# Mutational analysis of an antibody Fv designed against a cupin domain

The target was a cupin type-2 domain-containing protein from Pseudomonadota, and the sequence used may represent one domain of it. The site consisted mostly of loops, including a proline-rich stretch near the C-terminus, with some adjoining strand residues.

Target sequence: MKLAAGGKIPPHTHPDERVTTVLSGTLFVGFGATFDETGMVSIPTGAVYVAPAQTPHYVWAKDGAVSYQEMGIGPTGTSFIPAKSPP

Starting Fv: VH: EVKLEESGGGLVQPGGSMKLSCAASGFTFSEYPMDWVRQSPEKGLEWVAEINPEAFGGAIHYAESVKGRFTVSRDDSKSSVYLQMNSLRAEDTGIYYCSGITLQYWGQGTLVTVSA VL: QVVLTQSPGIMSASPGEKVTITCSASSSVNNIYWFQQKPGTSPKLWIYSNSDLMSGVPARFRGSGSGTSYSLTISRMEAEDAATYYCQQHYLPPYTFGGGTKLEIK

Folding the sequences together gives this model.
């Protein structure tokens, strides 16, 4: 999986717990139903983060392109959370 | 303003093929999943397919009733999603909607009629 | 795949009556959507994440439930609420719909 430089994934959930390992670059992660650039946590190459089941989260390739591997027991799915205005 | 516009519907014989298109605007198309949903008087709404963006590995899912006969695809450079329908059956008759951003936005639909 | 059963299939209500529409799932799902559709129009996402109202949806609408049992409730029926309502599970693909409930005004 890859996210281009400056790319964002808006708030979303999965039915299962997802473990993401950053393979190259640095991934910025936030939790919540609204994308908030302040207070996001940096996940560097070789580090992991966990999105618990049904937990809203969002990500950002703030400092350049990022590659990562996402794993879980599955099965999985993705549901985006409605925003107050179109993203 | 988000807009979705389906096209390509019409009359086709059983066993035939048809390709539907959906043009999207008003949002960053490449970031979001897109869906096809169909509707008939007999079955109501029936989810058909989902295609995810590259950020989710481009994952594709189908309803069991269409698996092996229908192929969903997307072209992010054209902000478009497509549905190739092969081996069409009478029960595939209905209005086909393009829907986006986890079913938050819907087009007006395109009618597909499969009849001898 | 998860089968969603809506009840009733069709009902009528007078203005001011409380309306309850149910959606029963064949296995536990944790993410239910409700759609409103009026004749000649596309469906509209009405309620998401079991209970959250889309922007512009009147406060008289409520979504509730968990597991295999979900409801859409209108506290006081209005004429503009006459429509067909569909539930959908958006938990695991395939993201199946219920059969719909046609709500008519008396």
């Amino acid at each position: 999986m890859k996210l281009a430089a400056g790319g964002k994934i808006p708030p979303h959930t999965h039915p299962d717990e997802r473990v993401t390992t950053v393979l190259s670059g640095t991934l910025f992660v936030g939790f919540g139903a609204t994308f908030d650039e302040t207070g996001m946590v940096s996940i560097p190459t070789g580090a992991v983060y966990v999105a618990p089941a049904q937990t809203p989260h969002y990500v950002w390739a703030k400092d350049g392109a990022v590659s990562y591997q996402e794993m879980g027991i599955g099965p999985t799915g993705t549901s985006f959370i409605p925003a107050k205005s179109p993203p | 303003e988000v807009k979705l516009e389906e096209s390509g519907g019409g009359l086709v014989q059983p066993g035939g093929s048809m390709k539907l298109s959906c043009a999207a605007s008003g949002f960053t198309f490449s970031e979001y999943p897109m869906d096809w949903v169909r509707q008939s008087p007999e079955k109501g709404l029936e989810w058909v397919a989902e295609i995810n963006p590259e950020a989710f590995g481009g994952a594709i899912h189908y309803a069991e009733s269409v698996k092996g006969r229908f192929t969903v695809s997307r072209d992010d450079s054209k902000s478009s999603v497509y549905l190739q329908m092969n081996s069409l059956r009478a029960e595939d008759t209905g209005i086909y909607y393009c829907s986006g951003i986890t079913l938050q936005y819907w087009g007006q639909g395109t009618l597909v009629t499969v009849s001898a | 795949q998860v089968v969603l059963t809506q009840s009733p299939g069709i009902m009528s209500a007078s203005p001011g009556e409380k309306v309850t529409i149910t959606c029963s799932a064949s296995s536990s799902v944790n993410n239910i959507y409700w759609f409103q559709q009026k004749p000649g129009t596309s469906p509209k996402l009405w309620i998401y994440s079991n209970s959250d109202l889309m922007s512009g949806v009147p406060a008289r609408f409520r979504g509730s439930g968990s597991g295999t049992s979900y409801s859409l409730t209108i506290s006081r029926m209005e004429a503009e609420d006459a429509a067909t309502y569909y539930c959908q599970q958006h938990y695991l693909p395939p993201y199946t719909f219920g059969g719909g409930t046609k709500l008519e005004i008396k």

All structures and outcomes described here were computational predictions, and none was measured experimentally. Binder residues carry the prefix HC (heavy chain) or LC (light chain), whereas unprefixed residues belong to the target. Numbering is sequential along each chain.

In the starting model, the heavy chain gathered around I9, P10 and F80, while the light chain reached P15, Q54 and P75. Both chains contacted the segment from T78 to P82. Each round was built on, and compared with, the best design so far, termed the current lead.

## Round 1: HC T102A

HC T102, in CDR-H3, packed against S79 and F80 and hydrogen-bonded to the F80 backbone. Replacement with alanine was predicted to be harmless, but offered no advantage and was not kept. Alanine lost the bond and lay against F80 and P82. New contacts elsewhere, including a hydrogen bond from HC Q104 to the A83 backbone, may have compensated.

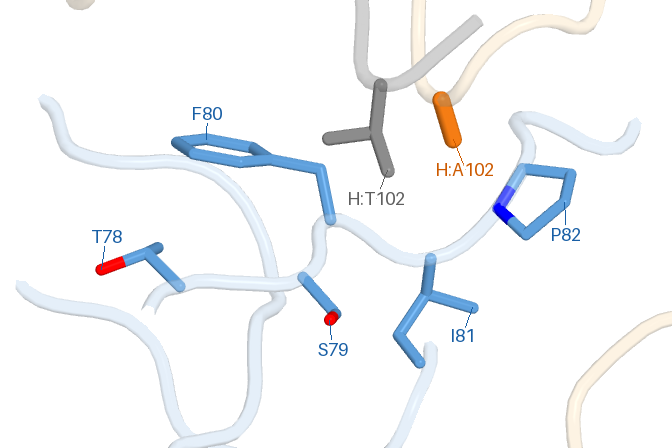
HC T102A beside target residues T78 to P82, with the old side chain in gray, the new one in orange and the target in blue. The close-ups each come from a single predicted structure, whose polar contacts are dashed; the text counts only contacts that most of the models share.

## Round 2: HC G57S

HC G57, in CDR-H2, only grazed M1. The serine variant scored level with the current lead, which was retained. Serine likewise made little contact, suggesting room for a small side chain, although the backbone hydrogen bond from HC A55 to Y68 disappeared.

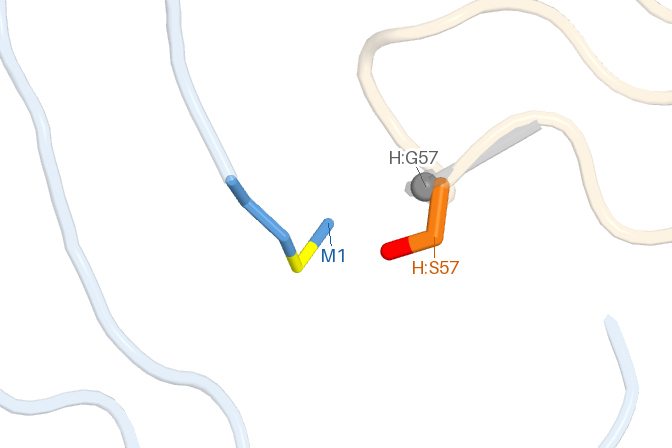
HC G57S and target residue M1.

## Round 3: HC Q104M+LC N31S

HC Q104, in CDR-H3, hydrogen-bonded to the F80 backbone and packed on P82, while LC N31, in CDR-L1, hydrogen-bonded to S79. The double mutant was inferior by the score and was discarded. Methionine touched F80 and P82 without the bond, serine made no stable contact, and LC N30 lost its bond to Q54. Fewer polar contacts probably explained the decline, but the two mutations could not be separated.

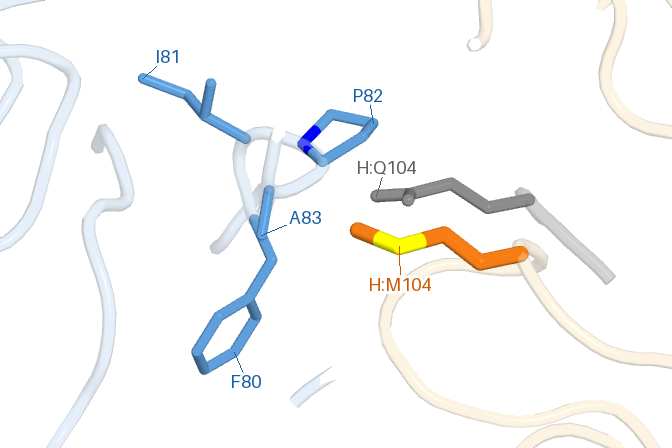
HC Q104M with target residues F80 to A83.

## Round 4: HC G26M+LC L92V

HC G26, in CDR-H1, had no lasting contact with the target, and LC L92, in CDR-L3, rested on P15, P75 and T76. Together the mutations were predicted to be helpful, and this variant became the current lead. Methionine also stayed clear of the target, while the smaller valine kept P15 and P75 but gave up T76. These contacts did not explain the gain, and neither mutation could be credited alone.

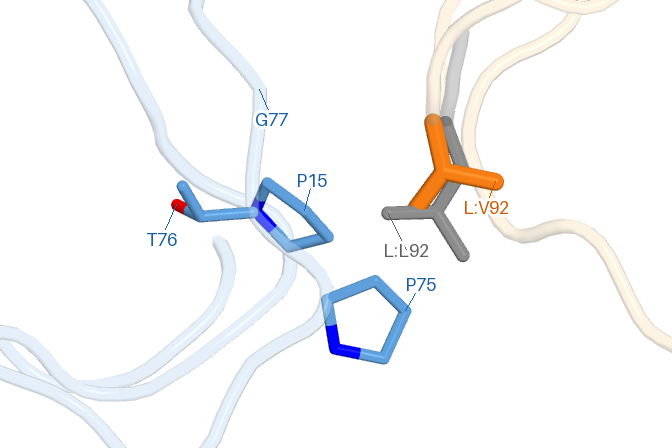
LC L92V with target residues P15, P75, T76 and G77.

## Round 5: HC Q104V+LC Y48I

HC Q104 bonded to the F80 backbone and shared P82 with the framework residue LC Y48. This pair of substitutions scored far below the current lead and was dropped. Both new side chains touched P82, and valine also reached P86. However, neither valine nor HC T102 bonded to the F80 backbone, and HC Y32 lost its packing on F80. Added nonpolar contact apparently could not replace these interactions, though either mutation might have been responsible.

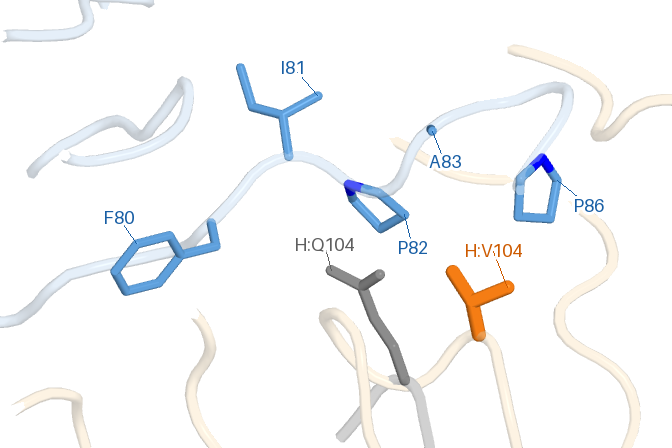
HC Q104V with target residues F80 to A83 and P86.

## Round 6: LC N31D

LC N31, whose amide hydrogen-bonded to S79, was changed to aspartate. The variant was superior by the score and took over as the current lead. Aspartate preserved the same bond with nearly the same shape. A carboxylate may accept a hydrogen bond from serine more strongly, and its reach would exceed that of the serine tried in round 3.

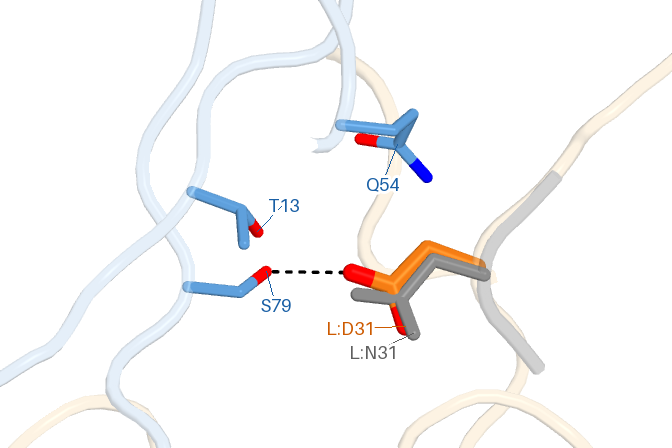
LC N31D with target residues T13, Q54 and S79.

## Round 7: HC F56V+LC V92Y

HC F56, in CDR-H2, nestled among I9, H12, H14, T78 and F80, and LC V92 lay against P15 and P75. The combination was predicted to be very harmful and was rejected. The new valine retained only I9, and tyrosine only P75. Contacts that the current lead had acquired, from HC E31 to G7 and K8 and from HC E54 to K2, also vanished. An underfilled pocket was a likely cause, although the bulky tyrosine may have contributed.

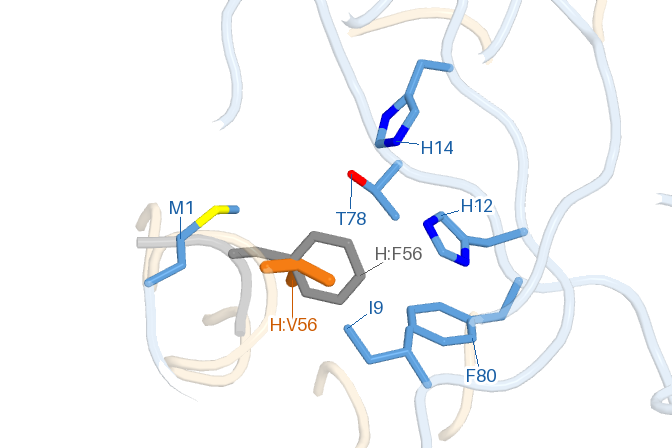
HC F56V with target residues I9, H12, H14, T78 and F80.

## Round 8: HC F56W

The same phenylalanine, spanning I9, both histidines, T78 and F80, was changed alone to tryptophan. The result was markedly inferior by the score, so phenylalanine stayed. Tryptophan touched T78 and F80 but lost I9, H12 and H14, and the HC E31 and HC E54 contacts again fell away. Aromatic character was evidently insufficient, and the larger indole probably could not sit where the phenyl ring had.

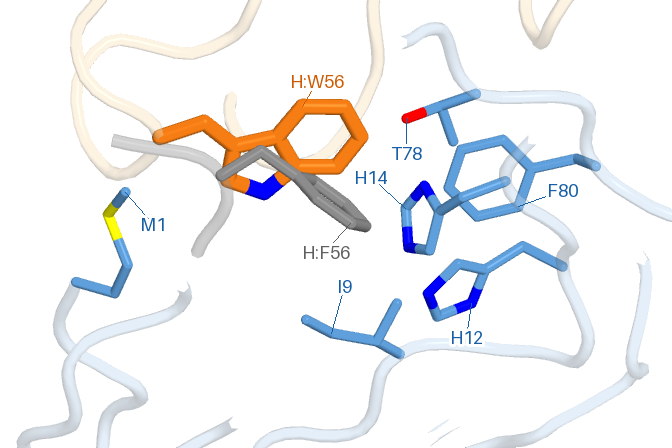
HC F56W with target residues I9, H12, H14, T78 and F80.

## Round 9: LC Y33F

LC Y33, in CDR-L1, made only glancing contact with S79 and F80. Removing its hydroxyl gave a design that scored below the current lead and was set aside. Phenylalanine brushed only S79, while HC E31 lost G7 and K8 and HC A55 lost a backbone bond to K2. The hydroxyl may have helped organize the binding surface, but the direct contacts offered little explanation.

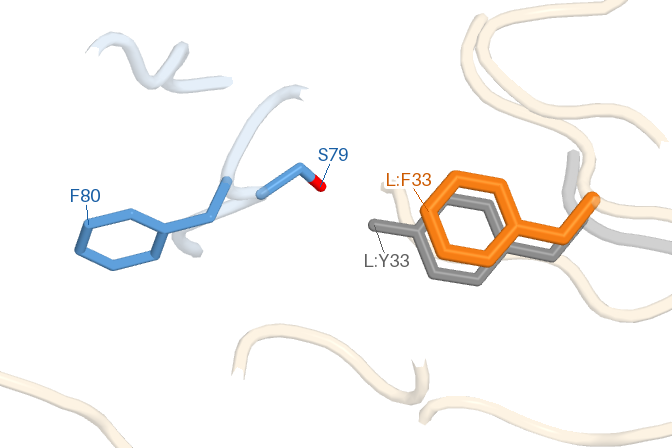
LC Y33F with target residues S79 and F80.

## Round 10: LC S55F

LC S55, in CDR-L2, lay just within reach of K84. Phenylalanine here was predicted to be harmless, and the current lead stood. The ring packed along K84, S85 and P86, so extra peripheral contact brought no net benefit. HC E31 again lost G7 and K8, suggesting that this loss alone did not account for the preceding declines.

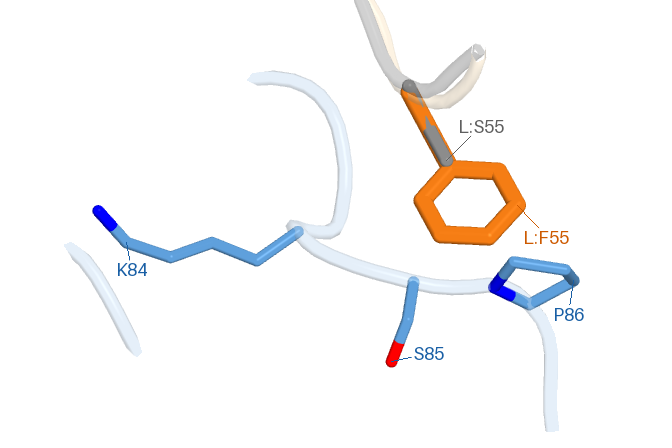
LC S55F with target residues K84, S85 and P86.

## Round 11: HC G57E

HC G57, which scarcely contacted M1, was next replaced with glutamate. This mutation was predicted to be harmful and was not adopted. Glutamate packed on M1, but the HC E54 backbone bond to K2 was lost, along with the HC E31 contacts to G7 and K8. Since serine had been tolerated, length or charge was a likelier problem than the loss of glycine's flexibility.

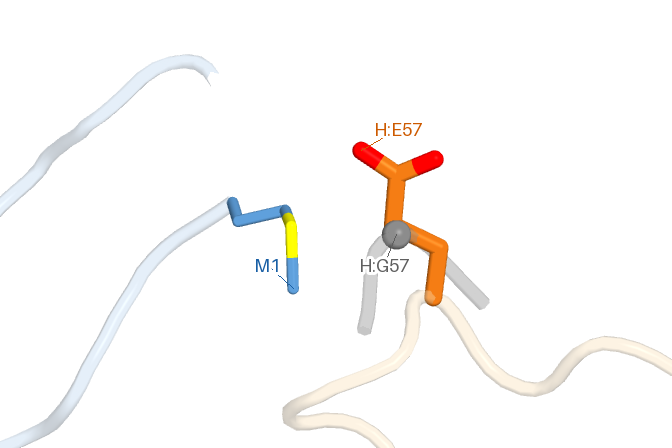
HC G57E and target residue M1.

## Round 12: LC Y33W

LC Y33, at the fringe of S79 and F80, was enlarged to tryptophan. The variant proved inferior by the score, and tyrosine was retained. Tryptophan only skimmed S79, F80 and P82, and HC E31 once more lost G7 and K8. Both replacements at this position lacked the phenolic hydroxyl, consistent with a supporting role for that group.

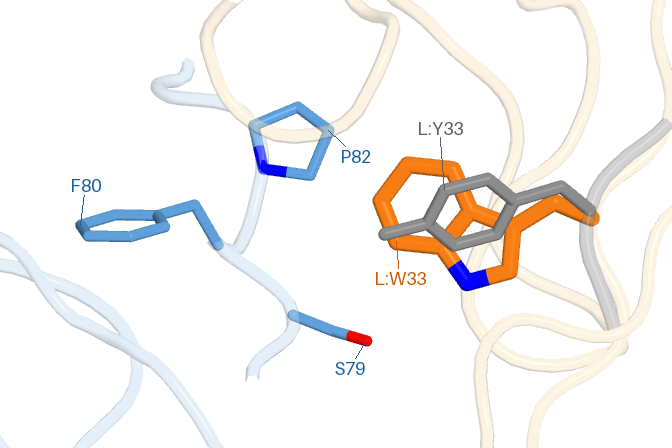
LC Y33W with target residues S79, F80 and P82.

## Round 13: HC T102L+LC V92H

HC T102 contacted S79 and F80 and bonded to the F80 backbone, while LC V92 packed on P15 and P75. The double mutant fell far below the current lead in score and was abandoned. Its position on the target could not be modelled reliably, so no new contacts were assigned. Because alanine had been tolerated at HC 102, added bulk at either position was a more plausible cause than loss of the threonine hydroxyl.

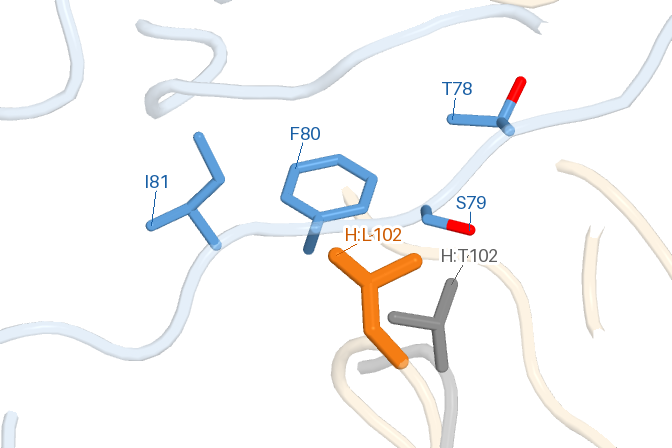
HC T102L, overlaid on the earlier design's pose, with target residues T78 to I81.

## Round 14: HC A55L+HC F56Q

HC A55 packed on I9 and used its backbone to bond to K2 and Y68, and HC F56 filled the adjacent pocket. Changing both was predicted to be severely harmful, leaving the current lead in place. No dependable binding arrangement emerged. Leucine may have crowded I9, or flexible, polar glutamine may have been a poor substitute for the ring.

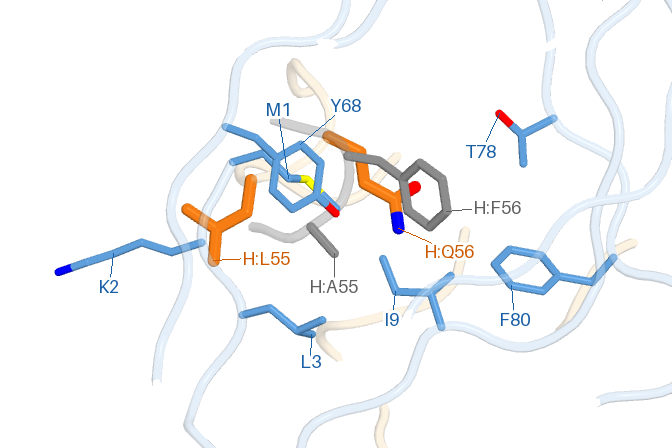
HC A55L+HC F56Q with target residues M1, K2, L3, I9, Y68, T78 and F80.

## Round 15: HC E31L

HC E31, in CDR-H1, lay along G7, K8 and I9 and hydrogen-bonded to the K8 backbone. The leucine variant scored above the current lead and replaced it. Leucine contacted only I9, but HC T28 and HC Y32 gained hydrogen bonds to the P87 backbone, and HC I101 packed on P86. A nonpolar neighbor may have suited I9 better, and the closer engagement of the target's tail may also have contributed.

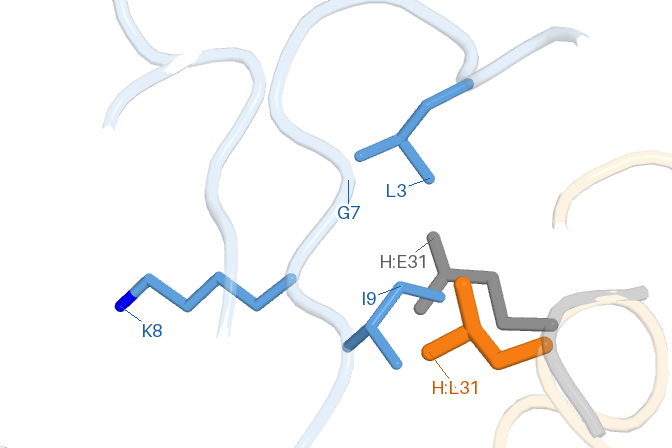
HC E31L with target residues L3, G7, K8 and I9.

## Round 16: HC Y32P

HC Y32, in CDR-H1, packed on P10, F80 and P87 and bonded to the P87 backbone. Proline was predicted to be highly harmful and was not carried forward. It made no persistent target contact, and the interactions of HC T28 with P87, HC L31 with I9 and HC I101 with P86 also disappeared. Proline removed both ring and hydroxyl, and its constrained backbone may have distorted the loop.

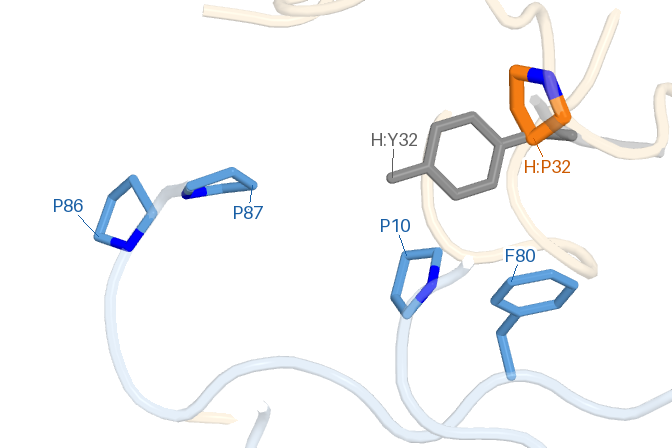
HC Y32P with target residues P10, F80, P86 and P87.

## The final design

The best design was that of round 15, carrying HC G26M+HC E31L+LC N31D+LC L92V. It scored far above the starting Fv, and its interface was predicted with confidence.

Final Fv: VH: EVKLEESGGGLVQPGGSMKLSCAASMFTFSLYPMDWVRQSPEKGLEWVAEINPEAFGGAIHYAESVKGRFTVSRDDSKSSVYLQMNSLRAEDTGIYYCSGITLQYWGQGTLVTVSA VL: QVVLTQSPGIMSASPGEKVTITCSASSSVNDIYWFQQKPGTSPKLWIYSNSDLMSGVPARFRGSGSGTSYSLTISRMEAEDAATYYCQQHYVPPYTFGGGTKLEIK

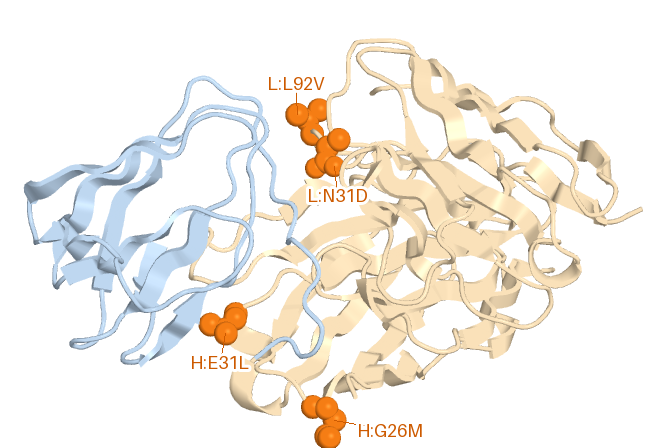
The final complex, with the target in pale blue, the binder in pale orange and side chains that differ from the start as orange spheres.

## What the predictions favored

The modelled interface rested on aromatic packing around F80 and hydrogen bonds along T78 to F80. The predictions favored phenylalanine at HC 56 for the pocket lined by I9, H12 and H14, tyrosine at HC 32 against P10, F80 and P87, and nonpolar leucine at HC 31 beside I9. Aspartate was preferred at LC 31, facing S79, and tyrosine at LC 33. Evidence from paired mutations pointed less firmly to a hydrogen-bonding glutamine at HC 104 and a compact aliphatic residue at LC 92.

The predictions disfavored resizing HC F56, proline at HC 32, glutamate at HC 57 and, tentatively, added bulk at HC 55, HC 102 or LC 92. Extra contact at the rim, as at LC 55, was not in itself an advantage.